# Editing a nanobody against acylphosphatase

The target is acylphosphatase from Marinobacter nauticus.

Target sequence: MTINRWHLLVSGKVQGVYYRASTEQKARELGLTGWVRNLPDGRVEIVAEGEPLQLKALHEWCHEGPERAVVDEVAAQELPATQEFTDFRTTH

Starting nanobody, numbered sequentially along the chain: QVQLQESGGGLVQPGGSLRLSCAASGSISRILAMGWYRQTPGNQRELVATIDSDGSPYYADSLKGRFTISRENAENTVYLQMNSLKPEDTAIYYCKYIAYDGSGSLGDYWGQGTQVTVSS

Computed backbone of the complex, before any changes:
């Protein structure tokens, strides 16, 4: 089983639109672990671990997000997997 | 209903090449990701390669650069070009899509599989 780690930064109208809650739900549906949080600069930050196909699916979903979101960019960076997560949660 | 069909498998000598195709049909509203897996008897399915809508590929390390995943720009089709085939590549190859169906439900869709046999 291949486990990768991706760091995502989501820009646009992405705070106050249920982006974090929707991300948590989608990540769990995809079987991913990690977390999502709001950044002070207005972006949403995501760290996710799991199979590469599921990570690509999350990344693609992030470009759309929940209905009220307006996503300008999803920057992605692959990082070394740590397997430190057991679930996917919203954090601070 | 979303249906996937692989093609292009078969028997090939070591060092040979094959090109696998996977086409999707049915009510797909949006594809999030496509990939190829393979399976030998008694083992779990093993990731081979993935590709997203931007055409960015990922390959399992065990392939040593011998395989290339690609997609058709205007179609729901993914390809796997397999070069320098070895007996160890003998397996059933499956495509997998992660996609929304016509009702907006997210799902994992698997093809039926195509046999690749590399005989010495």
């Amino acid at each position: 089983m291949t486990i990768n780690r991706w760091h995502l930064l989501v820009s646009g109208k992405v705070q106050g639109v249920y982006y974090r809650a929707s991300t948590e739900q989608k990540a769990r549906e995809l079987g991913l672990t990690g977390w999502v949080r709001n950044l002070p600069d207005g972006r949403v930050e995501i760290v996710a671990e799991g199979e590469p196909l599921q990570l690509k699916a999350l990344h693609e979903w992030c470009h759309e997000g929940p209905e009220r979101a307006v996503v300008d960019e999803v920057a992605a960076q692959e990082l070394p997997a740590t397997q430190e997560f057991t679930d996917f949660r919203t954090t601070h | 209903q979303v249906q996937l069909q692989e093609s292009g498998g078969g028997l090939v000598q070591p060092g040979g090449s094959l090109r696998l195709s996977c086409a999707a049909s049915g009510s797909i509203s949006r594809i999030l990701a496509m990939g190829w897996y393979r399976q030998t008897p008694g083992n779990q399915r093993e990731l081979v390669a993935t590709i997203d809508s931007d055409g960015s590929p990922y390959y399992a390390d065990s392939l040593k650069g011998r395989f290339t995943i690609s997609r058709e720009n205007a179609e729901n089709t993914v390809y796997l070009q397999m070069n320098s085939l070895k007996p160890e590549d003998t397996a059933i190859y499956y495509c997998k899509y992660i996609a929304y169906d016509g009702s907006g439900s997210l799902g994992d869709y698997w093809g039926q599989g195509t046999q690749v046999t590399v005989s010495s």

Every structure and binding outcome here is a computed prediction, with no affinity measurement behind it.

## CDR2 and its neighbouring loops

What does I51V/S56P do to the starting nanobody, our first reference? The binder's Ile51 grazes the target's Lys56, and its Ser56 makes a backbone hydrogen bond to that lysine.

Prediction: The pair weakens binding. Both contacts survive, while the binder's Asp52 gains a hydrogen bond to target His59 and its Tyr58 loses one to target Asn4. A smaller side chain and a rigid proline may subtly reshape CDR2, though neither edit can be singled out.

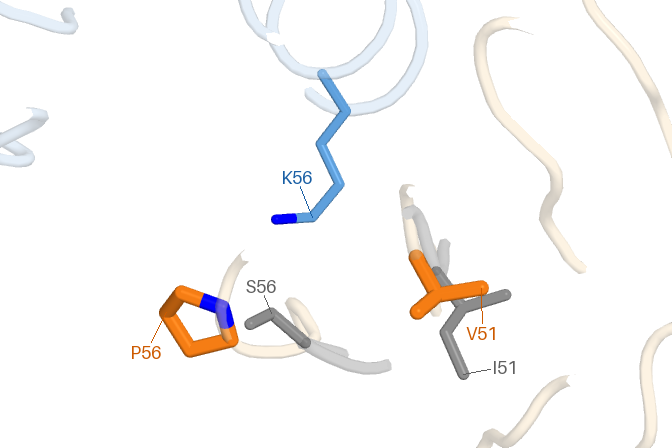
S56P and I51V near target Lys56, with old side chains gray, new ones orange and target residues blue. The close-ups each come from a single predicted structure, whose polar contacts are dashed; the text goes by what most predictions agree on, which may be fewer bonds.

How does R30S/D52Q/S53R/I98V fare? The binder's Arg30 forms salt bridges with target Glu60 and Glu64 and hydrogen-bonds to the Glu60 backbone. Its Asp52 pairs with target Lys56, its Ser53 hydrogen-bonds to target Glu60, and its Ile98 rests against target Leu30, Leu53, Gln54 and Ala57.

Prediction: Binding weakens sharply, and the mutant cannot be reliably placed on the target. Removing charge pairs while trimming a hydrophobic contact may be too much at once.

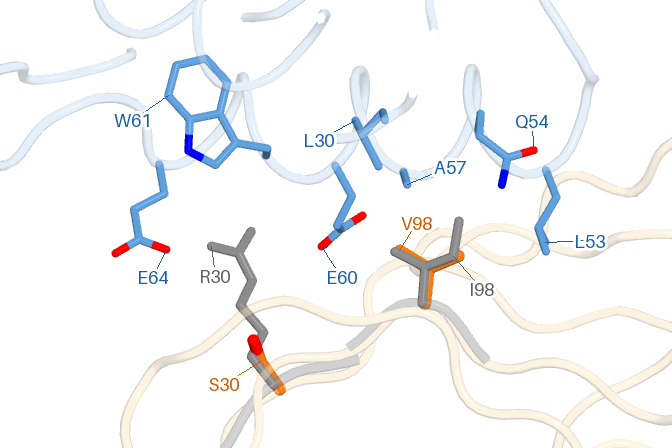
I98V and R30S overlaid on the reference pose, near target Leu30, Leu53, Ala57, Glu60 and Glu64.

What about R30P/S53R/Y58G/L106K? Besides the glutamate contacts of Arg30 and Ser53, this involves the binder's Tyr58, which lies against target Asn4 and Pro52 and hydrogen-bonds to the former, and its Leu106, which touches target Leu30.

Prediction: Binding is about unchanged, and the reference stays. Pro30 makes no lasting contact and Gly58 only brushes target Lys56. However, Arg53 forms a salt bridge with target Glu60, and Lys106 lies along target Glu29 and Leu30, hydrogen-bonding to the Glu29 backbone. These gains plausibly offset the losses.

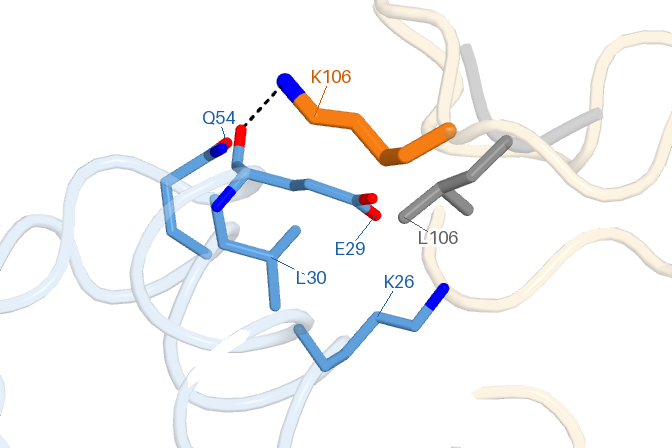
L106K beside target Lys26, Glu29, Leu30 and Gln54.

## CDR3 and the helical face

What follows from A33T/L106W? The binder's Ala33, in CDR1, sits against Leu53, Lys56 and Ala57 of a target helix, while its Leu106, in CDR3, meets target Leu30.

Prediction: This mutant is expected to bind far more weakly, with no dependable binding mode. Both edits add bulk at existing contacts, so either could crowd the interface.

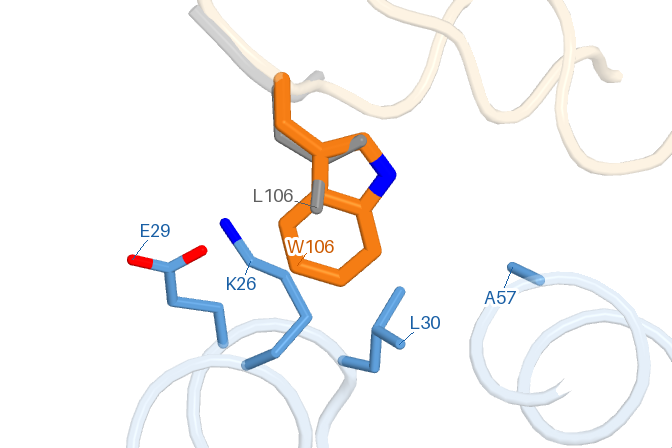
L106W superimposed on the reference pose, with target Lys26, Glu29, Leu30 and Ala57.

Does S105R change anything? The binder's Ser105 lies in CDR3 and has no persistent contact with the target.

Prediction: The edit strengthens binding, and this mutant becomes the reference. Arg105 has no lasting partner either, so contacts do not explain the gain. Longer-range attraction to the target's glutamate-rich surface is one possibility.

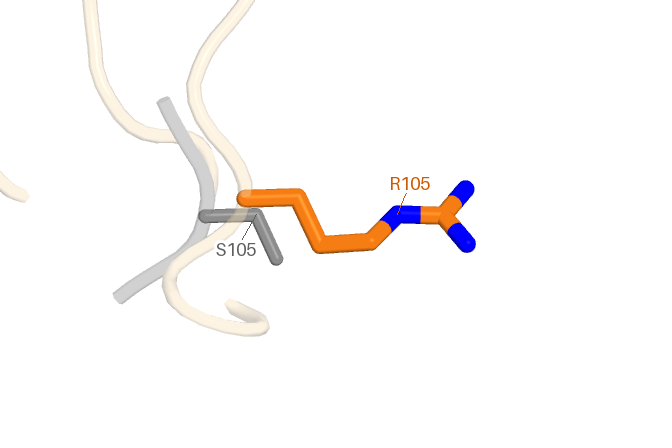
S105R, with no target residue near enough to be drawn.

With Arg105 in place, what does I51N/P57L do? The binder's Ile51 and Pro57, both in CDR2, only skim target Lys56.

Prediction: Binding becomes much weaker, and no trustworthy complex emerges. Such light contacts hardly account for this. Position 51 usually faces into a nanobody's core, so a polar asparagine there may unsettle the loop, although Leu57 could also contribute.

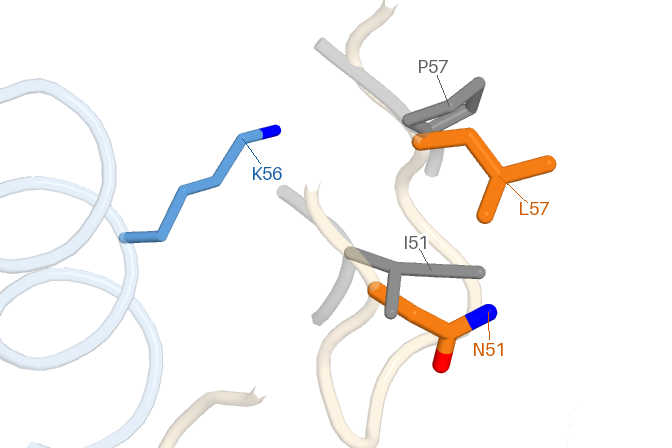
I51N and P57L beside target Lys56.

How does the interface respond to L32I/G35F? The binder's Leu32 leans on target Ala57 and Glu60, and its Gly35 just reaches target Leu53.

Prediction: A large loss of binding follows, leaving the nanobody's position uncertain. A phenyl ring may not fit where glycine had no side chain, but the altered branching at position 32 is not tested separately.

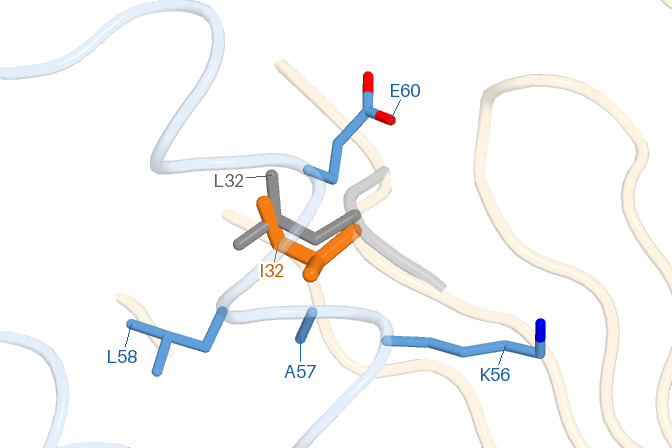
L32I mapped onto the reference pose, near target Lys56, Ala57, Leu58 and Glu60.

What happens with I98L alone? The binder's Ile98 nestles among target Leu30, Leu53, Gln54 and Ala57.

Prediction: Binding weakens greatly, and the model settles on no reliable arrangement. Leucine matches isoleucine in size and hydrophobicity but branches one carbon farther from the backbone. This patch therefore appears to select for shape as well as greasiness.

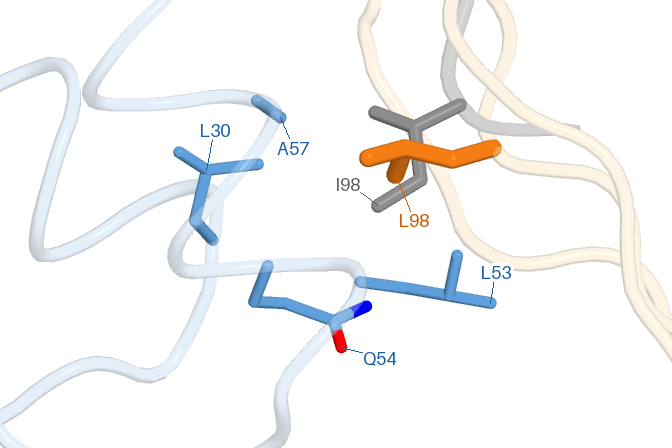
I98L among target Leu30, Leu53, Gln54 and Ala57.

What is the effect of A33Y? The methyl group of the binder's Ala33 faces target Leu53, Lys56 and Ala57.

Prediction: Tyrosine is computed to weaken binding severely, with no credible docked structure. Alanine already reaches the helix, so an aromatic ring probably holds the two surfaces apart.

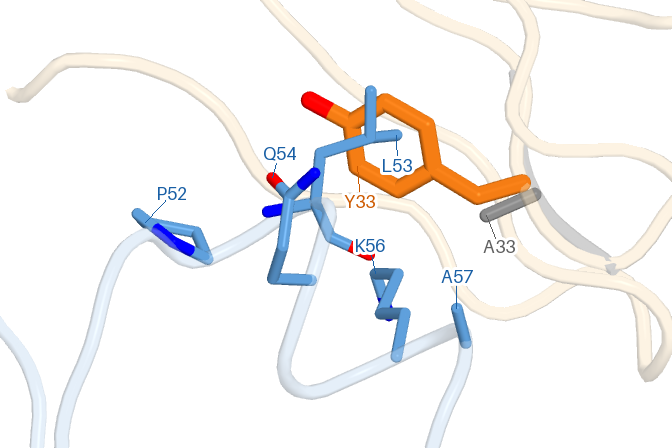
A33Y overlaid on the reference pose, against target Pro52, Leu53, Lys56 and Ala57.

## Around the target's Lys56 and Glu60

Where does R30G/I51Y lead? The binder's Arg30 pairs with target Glu60 and Glu64, and its Ile51 lightly touches target Lys56.

Prediction: The mutant binds much more weakly and lacks a well-defined placement. Glycine cannot make the salt bridges, and tyrosine may be too large for the base of CDR2. Either could be responsible.

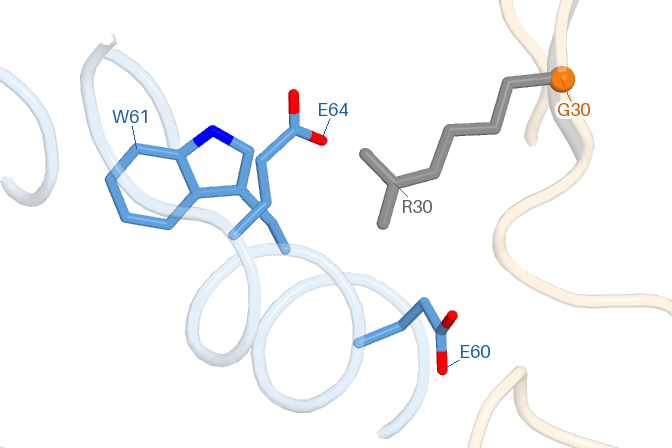
R30G superimposed on the reference pose, facing target Glu60, Trp61 and Glu64.

What does D52G/G102R bring? The binder's Asp52 forms a salt bridge with target Lys56, whereas its Gly102, in CDR3, has no regular target partner.

Prediction: Binding strengthens markedly, making this mutant the reference. Gly52 only brushes the lysine, the binder's Ser56 gains a hydrogen bond to it, and Arg102 makes no lasting contact. Both edits make the nanobody more positive, which may suit the acidic surface, but their shares are unknown. The salt bridge is evidently dispensable here.

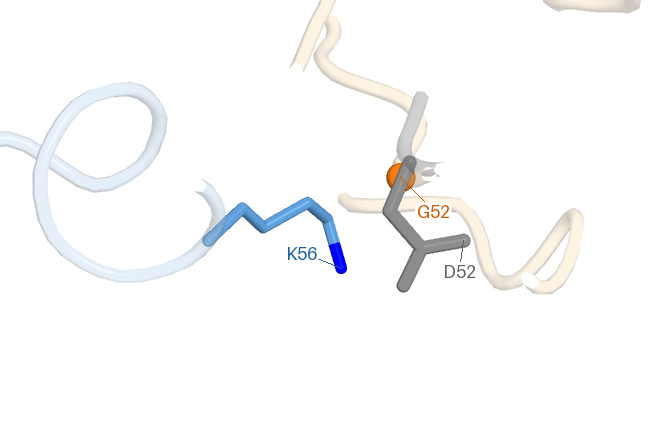
D52G next to target Lys56.

On that background, how does L32G/I51L/S53T/P57S perform? The binder's Leu32 contacts target Ala57 and Glu60, its Ser53 hydrogen-bonds to that glutamate, and its Ile51 and Pro57 graze target Lys56.

Prediction: The combination strengthens binding and is carried forward as the reference. Thr53 rests against target Glu60, while Gly32, Leu51 and Ser57 touch the target only lightly. The binder's Ser56 loses its backbone hydrogen bond to target Lys56, and its Tyr58 loses the bond to target Asn4. The contacts offer no clear explanation, though the loops may settle more comfortably against the helix.

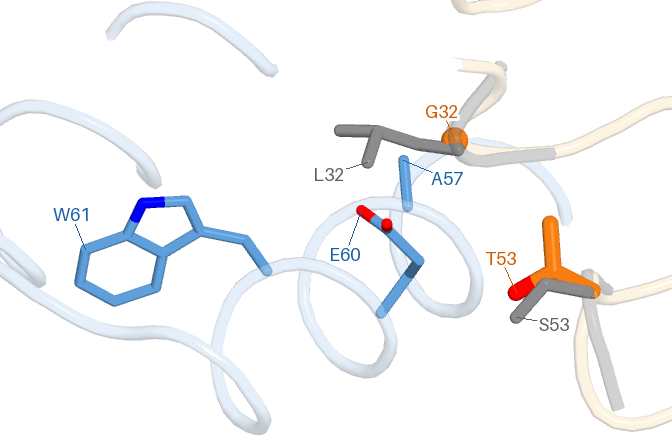
L32G and S53T near target Ala57, Glu60 and Trp61.

What comes of T50S/Y58F? The binder's Thr50 lies against target Pro52, Leu53 and Lys56, and its Tyr58 against target Asn4 and Pro52.

Prediction: These edits weaken binding. Ser50 keeps target Leu53 and Lys56 but loses Pro52, while Phe58 keeps target Pro52 and trades Asn4 for Thr2. Removing a methyl and a hydroxyl probably loosens the fit around the start of the helix.

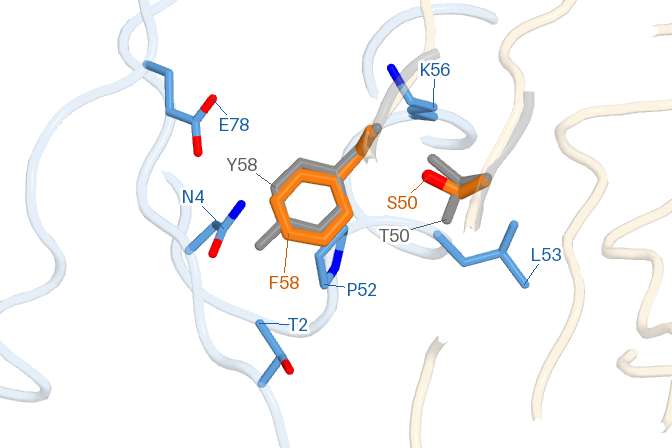
Y58F and T50S with target Thr2, Asn4, Pro52, Leu53 and Lys56.

## The Leu30 flank and the Glu60 flank

How does L106Y behave? The binder's Leu106 makes a hydrophobic contact with target Leu30.

Prediction: Binding drops steeply, and the complex can no longer be modelled with confidence. Tryptophan here also belonged to a much weaker mutant, whereas lysine belonged to a neutral one. The site may accept flexible aliphatic chains more readily than rigid rings.

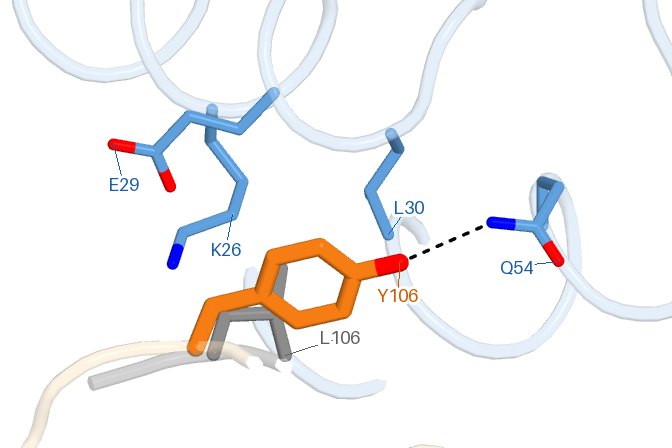
L106Y beside target Lys26, Glu29, Leu30 and Gln54.

What results from R30N/I31N/A33Y/D108Y? The binder's Arg30 bridges to target Glu60 and Glu64, and its Ala33 sits against target Leu53, Lys56 and Ala57. Its Ile31 and Asp108 skim target Glu60 and Gln54, respectively.

Prediction: Much weaker binding is expected, with no clear docking position. A33Y had that effect alone in an earlier reference and may suffice here, so little can be inferred about the other edits.

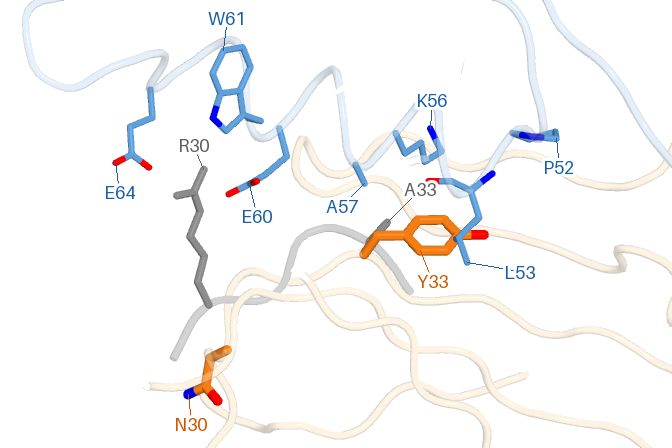
A33Y and R30N laid over the reference pose, with target Leu53, Lys56, Ala57, Glu60 and Glu64.

What does T53D do? The binder's Thr53 rests on the target's Glu60.

Prediction: Aspartate weakens binding drastically and leaves the pose unresolved. The likely cause is repulsion between neighbouring carboxylates. Serine, threonine and arginine have each made contact with this glutamate from the same position, and none is negatively charged.

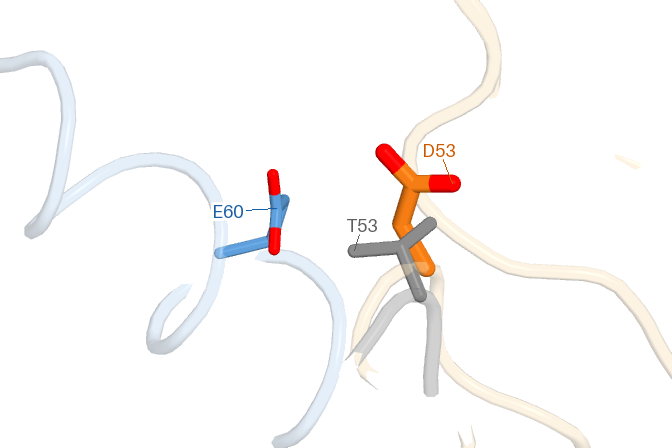
T53D facing target Glu60.

How does G32P/L51G turn out? The binder's Gly32 lightly touches target Lys56, Ala57 and Glu60, and its Leu51 brushes target Lys56.

Prediction: The nanobody binds far more weakly and shifts on the target. Pro32 presses against target Ala57 and Glu60, while Gly51 loses touch. The binder's Arg30 gives up its salt bridge to target Glu60, its Thr50 leaves target Lys56, and its Tyr58 leaves target Asn4. Stiffening CDR1 while hollowing out the support for CDR2 may misalign both loops.

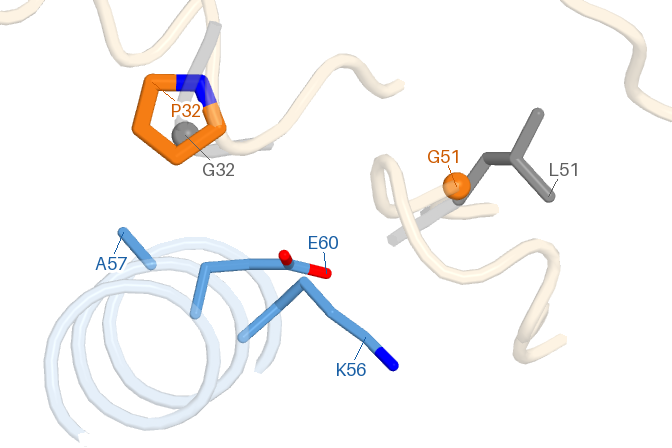
G32P and L51G near target Lys56, Ala57 and Glu60.

What changes with R30L? The binder's Arg30 forms salt bridges with target Glu60 and Glu64, and also lies along Glu64.

Prediction: The edit substantially weakens binding. The binder's new Leu30 still touches target Glu64 but cannot pair with either charge. Elsewhere, its Thr53 gains a hydrogen bond to target Glu60, its Tyr100 meets target Trp61, and its Tyr58 moves from target Asn4 to Thr2. These additions apparently cannot replace the salt bridges.

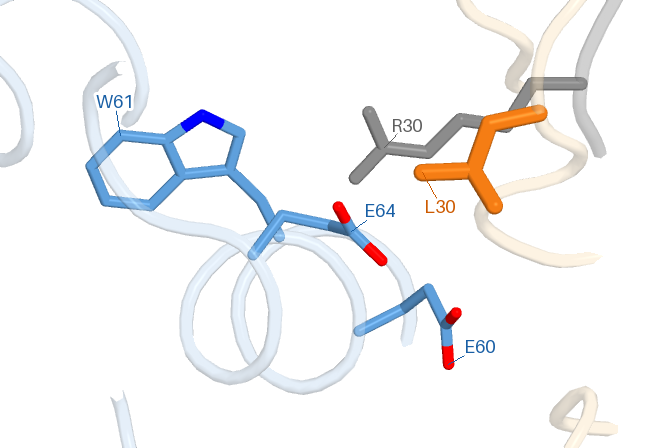
R30L with target Glu60, Trp61 and Glu64.

What does A33V do at the helix? The binder's Ala33 fits against target Leu53, Lys56 and Ala57.

Prediction: Valine weakens binding, though less than tyrosine did. It keeps those contacts and reaches target Glu60, to which the binder's Thr53 now hydrogen-bonds. However, the binder's Asp54 comes close to that like-charged glutamate, and its Arg30 loses the salt bridge there. Its Thr50 also parts from target Lys56, and its Ile98 from target Leu30. Even modest extra bulk seems to nudge the surrounding contacts out of register.

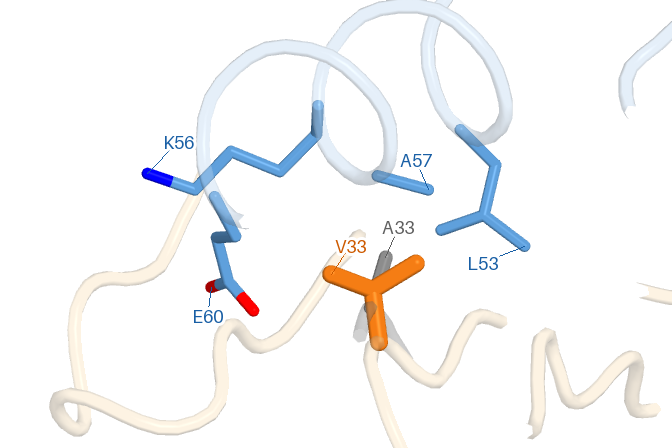
A33V against target Leu53, Lys56, Ala57 and Glu60.

## The complex as a whole

The best design carries L32G/I51L/D52G/S53T/P57S/G102R/S105R. It is predicted to bind far more strongly than the starting nanobody, with a confidently modelled interface.

Its sequence is: QVQLQESGGGLVQPGGSLRLSCAASGSISRIGAMGWYRQTPGNQRELVATLGTDGSSYYADSLKGRFTISRENAENTVYLQMNSLKPEDTAIYYCKYIAYDRSGRLGDYWGQGTQVTVSS

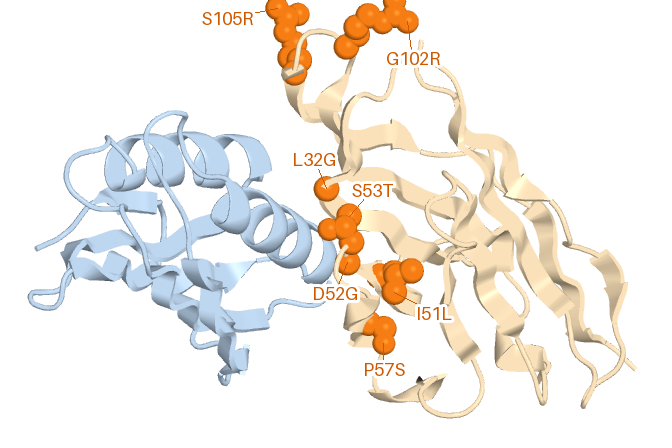
The whole final complex, with the target pale blue, the binder pale orange and side chains that differ from the start as orange spheres.

## What this target wants from a binder

The predictions favor a close fit over the target's Pro52, Leu53, Lys56 and Ala57 and the nearby Leu30. In the binder, that means a small alanine at 33, isoleucine at 98 and a non-aromatic chain such as leucine at 106. Binder Tyr37 and Lys96 also cover target Leu53, while binder Leu47, Thr50 and Tyr58 surround target Pro52. Thr50 and Tyr58 fare better together than their trimmed counterparts.

At the target's Glu60 and Glu64, the predictions favor arginine at binder position 30 and a small hydroxyl-bearing residue at 53. The only mutant that loses Arg30 without a predicted penalty gains another arginine beside Glu60. Target Lys56 seems well served by a hydrogen bond from binder Ser56, without an acidic partner. Added positive charge in CDR3 also accompanies stronger predicted binding, although only S105R is tested alone.

The modelled results argue against extra bulk at binder position 33, rings at 106, altered branching at 98, an uncharged replacement for Arg30 on its own, and an acid facing target Glu60. Position 51 appears best kept as isoleucine or leucine, though every change there comes with other edits.